Q: The target is the bacterial molybdopterin synthase catalytic subunit: MGFFHSLLDVETLRARLEHDGAGGIAIFEGRVRNTHLGHPVLFLEYEAYQPLAQREMEGILREIRQSHGILRAIWAHRLGRVEKGEVAVWVGVAAVHRAEAFAACMETIRAIKHRLPIWKKEHYADRDSRWIACSEESDGKGCGSTGTRA

The starting minibinder is: MSSRDEIVELARRQIEIIERYAERGGSDALAEVAREFLEAIEQLTDDPREVFERFQDQLADAVESLSVAERPAFFDEMFMLMLALRRALEQ

In silico complex, binder last:
Amino acid sequence: MGFFHSLLDVETLRARLEHDGAGGIAIFEGRVRNTHLGHPVLFLEYEAYQPLAQREMEGILREIRQSHGILRAIWAHRLGRVEKGEVAVWVGVAAVHRAEAFAACMETIRAIKHRLPIWKKEHYADRDSRWIACSEESDGKGCGSTGTRA
Amino acid sequence: MSSRDEIVELARRQIEIIERYAERGGSDALAEVAREFLEAIEQLTDDPREVFERFQDQLADAVESLSVAERPAFFDEMFMLMLALRRALEQ
């Protein structure tokens, strides 16, 4: 759980969700795709304000773990350069039943995207790149930008 | 500009942002972090990397005085300065 500059060990992360009482496990992997908005992506770069991001994440997980039926909730996020096809963010929830697992996993992802001070820079072969707050990208606008007032 | 001058300038710009939010919200915690960071940077007696790490830890505590609505705007203003300062310290 936490931030890593190296490749995420998704096998170990998955194993940490094991719980004898778990009837459902939900996992989300945010992976680096080879294109974004039709442009070839070379790699991603992630930065975070780690002291606060860690505190906010602890608060998010505390809220999620207090939900009925949640047994385990685990999170990992890459920092620095992340290559195409690699996992940039991993979220796992183990719950008594499948409905609770899916709901908690989705809410954890939403909370991380809206609340954590994490920024992403997409490095393209054919255009300039800029730092974008992950919270702006997760609002469902995709192409929308709060930086238009720059 | 020397690496040291750049670090001090980036720190001062961050302090100005913190002071604005401290005054706006009446936050003694943010005001204290700004004062302590400025004093530490100006005295130059400690390792600047250690000063910056202490500042980040103290700031993480102090931003709890900001409302949930204020925090995203605060970090939007701070992010590029914090990133630039960290990279200058790694040189």

Where do they meet?

A: Binder helices 3 and 4 cover a hydrophobic patch formed by target Y49, P51, L52, W119 and W131, edged by charged E47, R55 and E56. All structures and outcomes here are computed, so experiments might disagree.

Q: Is P72K with F75Y an upgrade for binding?

A: Yes, a large predicted upgrade, and the new baseline. On helix 4, lysine reaches target S135 and D139, where proline had no steady partner. Tyrosine keeps an aromatic ring against target L52 and W119 while adding P117 packing and a hydrogen bond to E56. Either change could drive the gain.

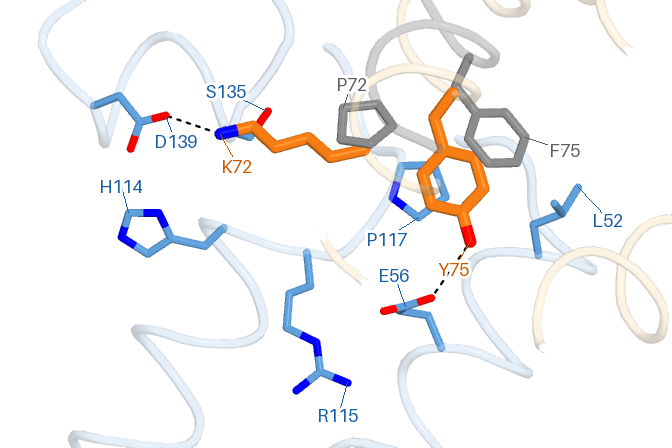
F75Y and P72K, old side chains gray and new orange, with target E56, P117, S135 and D139 in blue. Throughout, dashed lines are the polar contacts of just the one model drawn; some don't hold up in repeat predictions, and the text doesn't count them.

Q: What happens to binding with D61Y, V68E, K72Y and L83F?

A: It likely drops sharply, and the binder cannot be placed reliably. Removing the charges that pair with target R55 and D139 may contribute.

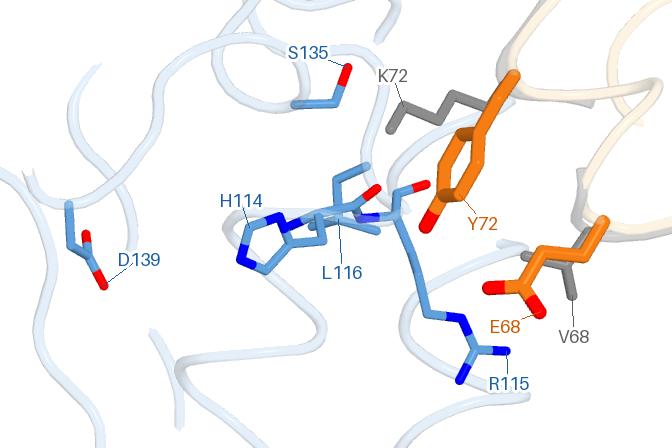
K72Y and V68E near target R115, S135 and D139.

Q: Do M82K and L89I weaken the interaction?

A: Yes, the modelled interaction weakens. Lysine retains methionine's packing against target Y49 and adds bonds to E47 and the A48 backbone, while binder position 89 stays out of contact. Packing lost elsewhere, at target P51 and W131, may outweigh those additions.

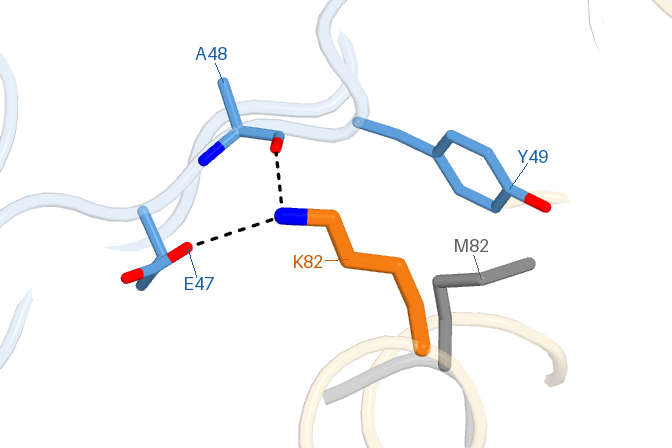
M82K beside target E47, A48 and Y49.

Q: Do Q56L, V63L, M82K and A88R improve on the baseline?

A: Yes, predicted binding improves, and this becomes the baseline. On helix 3, leucine 56 covers target P51 and L52, where glutamine reached only P51, a plausibly better hydrophobic match. Binder K82 trades target Y49 for an E47 salt bridge; the other changes add no contact. None is isolated.

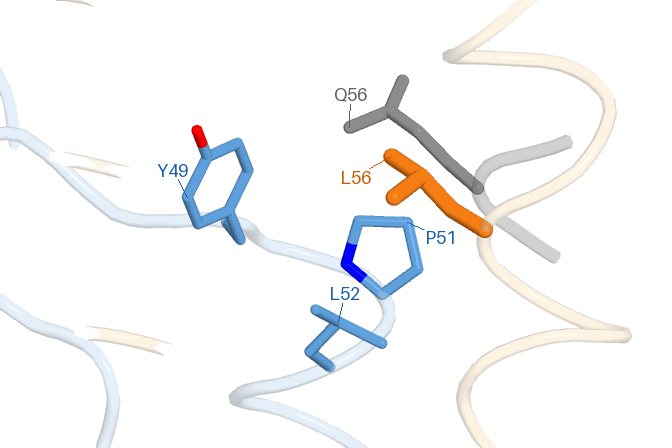
Q56L beside target Y49, P51 and L52.

Q: How does binding respond to R71Y, Y75D, M78D and F79V?

A: It likely falls steeply, with no dependable pose. The old residues engaged target Y49, E56 and W119, and aspartates probably suit neither the hydrophobic patch nor its acidic edge.

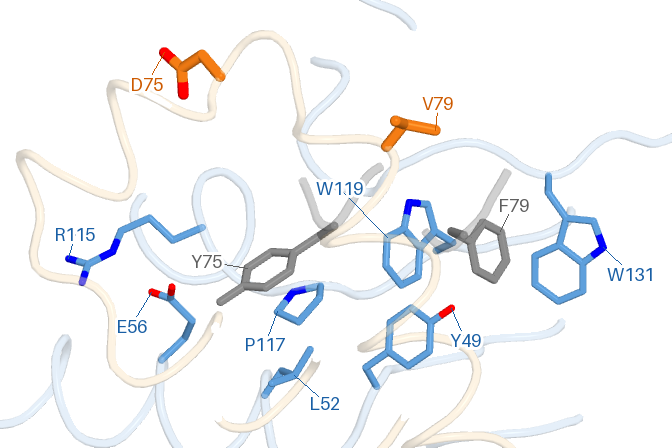
F79V and Y75D on the baseline pose, near target L52, E56 and W119.

Q: Do V68A, K72H, F79Y and L83K loosen the interaction?

A: Yes, greatly, in the prediction. Alanine loses target R115, histidine moves from target S135 to the H114 backbone, and tyrosine keeps target W119 but loses E47 and W131. Lysine only grazes that same W131, suggesting that covering its ring matters.

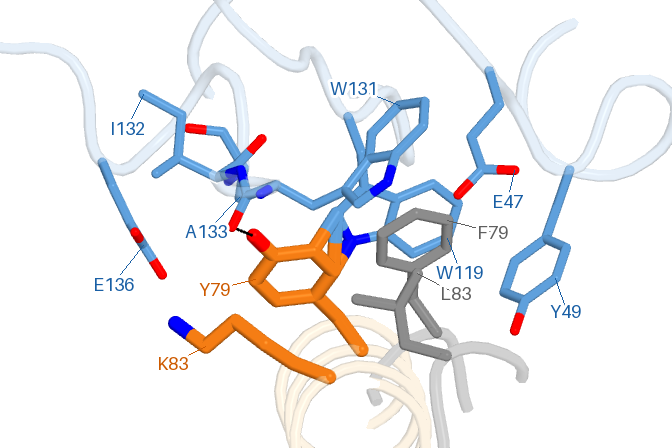
F79Y and L83K near target E47, W119 and W131.

Q: Are D57E, E64R, V68P and R86K an upgrade?

A: No, a large predicted downgrade. Binder E57 gains a salt bridge to target R55, and K86 preserves the one to target E47. However, arginine 64 turns attraction to target R55 into probable repulsion, and proline loses target R115.

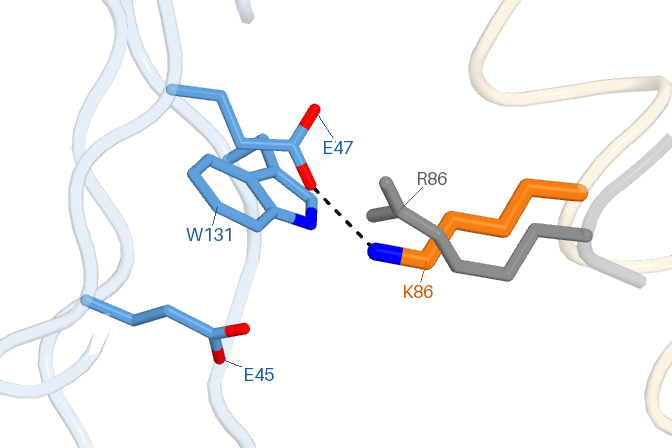
R86K near target E45, E47 and W131.

Q: What happens with Q58S, K72P, M80E and L83V?

A: Binding likely goes down. Proline cannot supply lysine's hydrogen bond to target S135, a possible cause. Valine still meets target W131, and binder positions 58 and 80 have no steady partners.

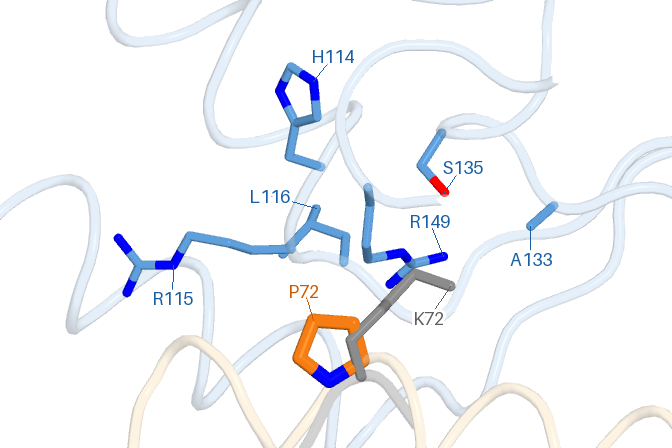
K72P near target H114, R115 and S135.

Q: Do I18V and L83V weaken binding?

A: Yes, predicted binding weakens. Binder position 18, in helix 1, is off the interface, and valine 83 touches target W131 as leucine did. The contacts don't explain the loss.

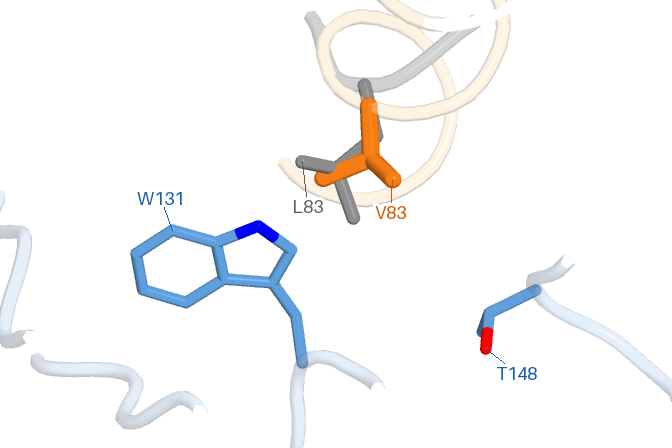
L83V beside target W131.

Q: Is F52Q with Y75K a step up?

A: No, a large predicted step down, with the pose uncertain. Binder F52 only brushed target Y49, but Y75 packed against target L52, P117 and W119 and bonded to E56. Lysine probably cannot replace that broad ring.

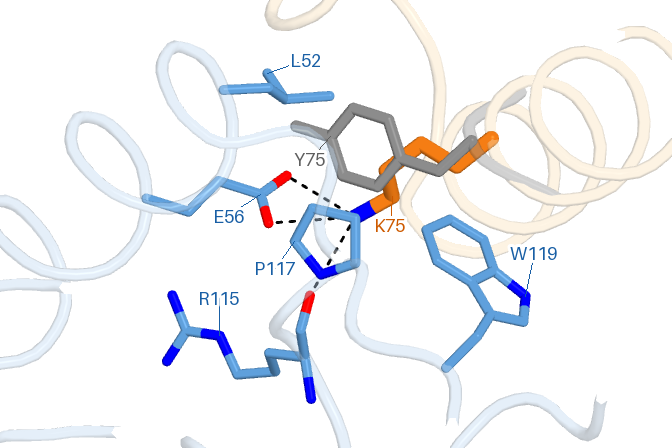
Y75K among target L52, E56, P117 and W119.

Q: Where does binding go with A11G, E70Q, D76N and M78Q?

A: Likely far down. Asparagine adds hydrogen bonds to target W119 and E136, and glutamine 78 keeps methionine's contacts with target Y49, so contacts offer little explanation. The other positions lack target partners, though glycine might destabilize helix 1.

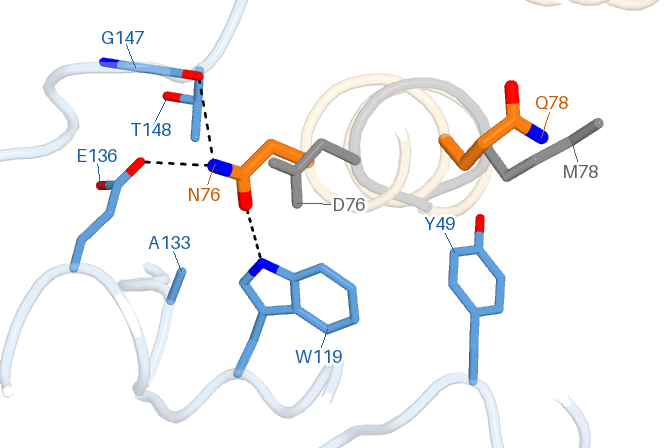
D76N and M78Q near target Y49, W119 and E136.

Q: Do K72P and K82V weaken the interaction?

A: Yes, severely in the prediction, and no clear pose emerges. Neither replacement can reproduce the lysines' polar bonds to target S135 and E47, which may anchor helix 4.

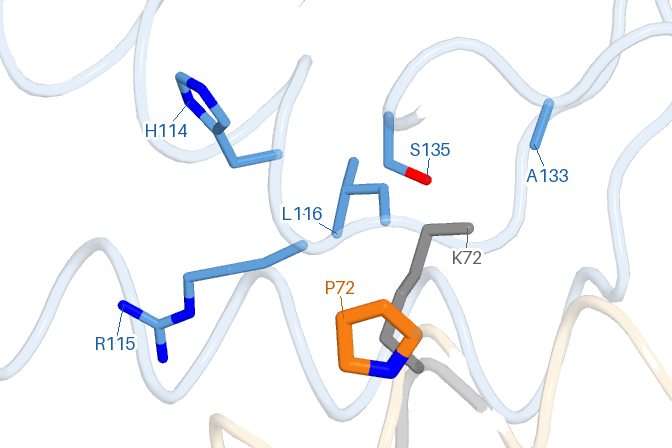
K72P beside target H114, A133 and S135.

Q: Is E64K with K82F an upgrade?

A: No, a large computed downgrade. Lysine 64 gives up target R55 and sits near positive R62, while phenylalanine exchanges target E47 for Y49 packing. The ring apparently cannot offset the lost salt bridges.

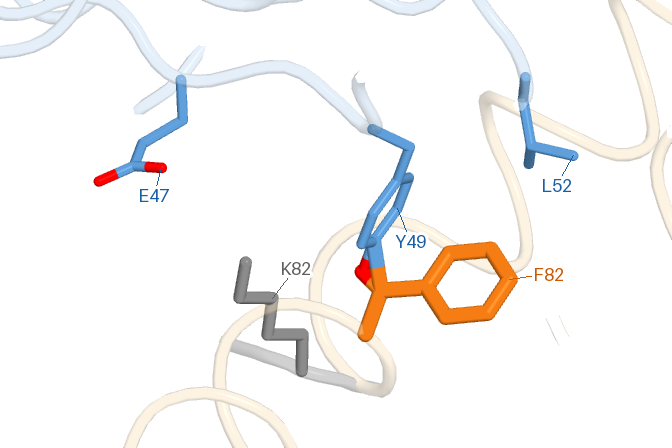
K82F near target E47 and Y49.

Q: What do F52W, A60S, V68A and R86L do to binding?

A: It likely drops a long way. Serine meets target R55 as alanine did, but the other changes give up a light touch on target Y49, packing on R115 and a salt bridge to E47. Those losses may add up.

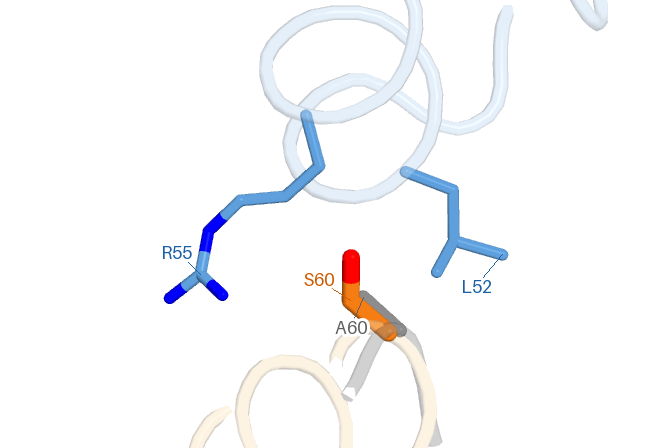
A60S beside target L52 and R55.

Q: Do S67P and D76N loosen the interaction?

A: Yes, it is expected to weaken greatly. Asparagine hydrogen-bonds to target W119, which aspartate only grazed, and binder loop position 67 stays out of contact. The interface gives no clear cause.

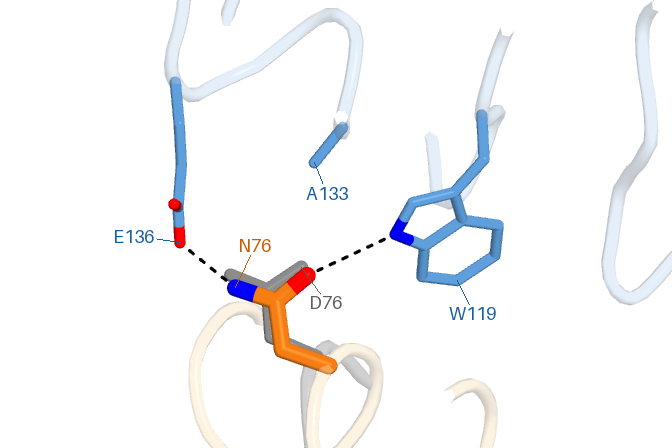
D76N near target W119, A133 and E136.

Q: Do D61W, R71N, D76L and K82A beat the baseline?

A: No, predicted binding is far worse, and the placement is unreliable. Binder D76 made little contact, but the other replaced residues paired with target R55, E56 and E47, so losing their charges plausibly hurts.

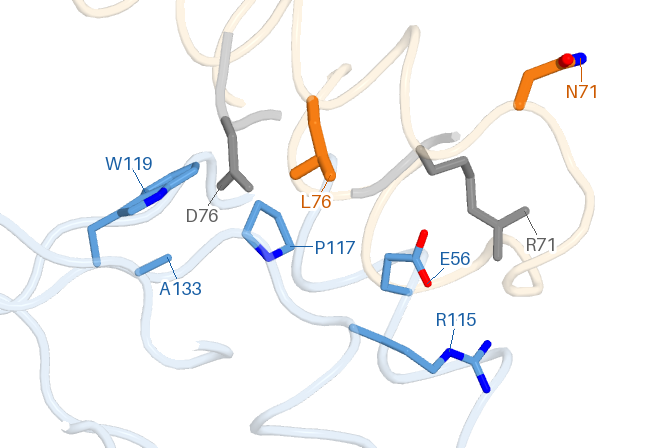
D76L and R71N on the baseline pose, near target E56, R115 and W119.

Q: What happens in the E64Y, M78R variant?

A: Binding likely declines sharply. Arginine keeps methionine's contacts with target Y49 and adds a hydrogen bond, but tyrosine swaps the salt bridge to target R55 for glancing contacts. Binder L56 also leaves target L52; both losses may count.

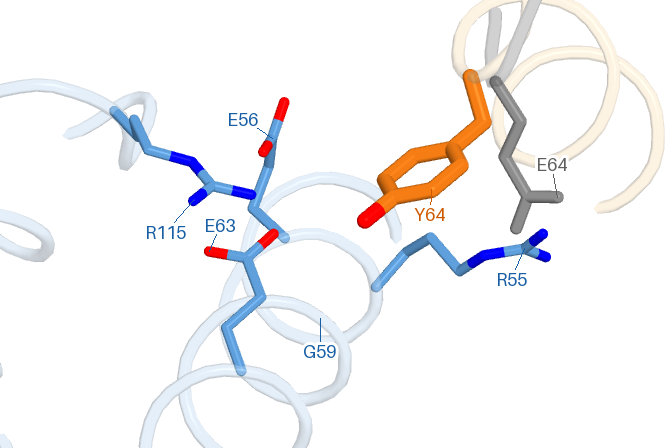
E64Y near target R55, E56 and R115.

Q: Do L56A, A60S, L63K and E64D weaken binding?

A: Yes, the predicted loss is large, with no trustworthy pose. Alanine offers target P51 and L52 less surface, lysine brings charge near that patch, and aspartate may reach target R55 poorly.

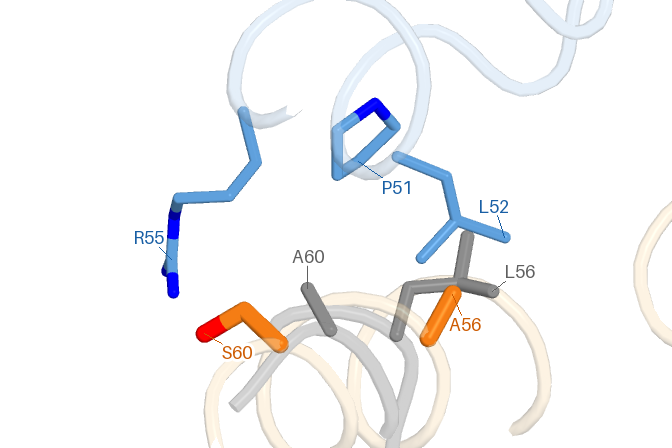
A60S and L56A on the baseline pose, near target P51, L52 and R55.

Q: Which design comes out best?

A: The one carrying Q56L, V63L, P72K, F75Y, M82K and A88R. Its interface is confidently modelled, and its predicted binding is far better than the start's: MSSRDEIVELARRQIEIIERYAERGGSDALAEVAREFLEAIEQLTDDPREVFERFLDQLADALESLSVAERKAFYDEMFMLKLALRRRLEQ

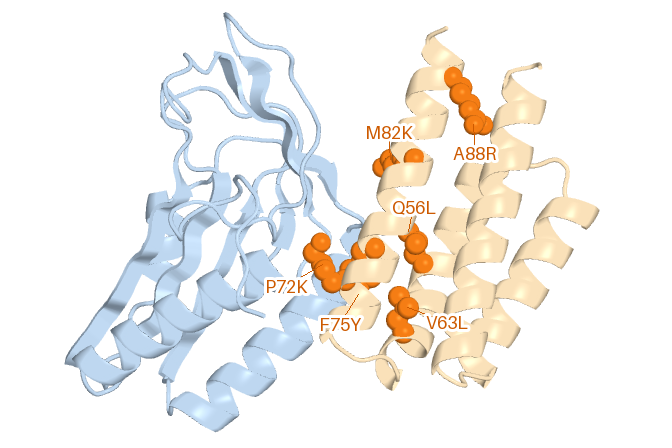
The final complex, target pale blue and binder pale orange, with changed side chains as orange spheres.

Q: What does this target want from a binder?

A: The predictions favor a hydrophobic center: leucine 56 on target P51 and L52, methionine 78 on target Y49, and phenylalanine 79 and leucine 83 over the target's tryptophans. Tyrosine 75 supplies both ring packing and a hydrogen bond to target E56.

Around that center, they favor acids at binder 61 and 64 facing target R55, arginine 71 facing target E56, and basic residues at 82 and 86 facing target E47. Lysine 72 bonds to target S135, and valine 68 rests on target R115.

Because changes come in groups, these individual preferences are inferences. The predictions argue against shrinking or charging the central side chains, removing or reversing the surrounding charges, and assuming that an extra hydrogen bond means tighter binding.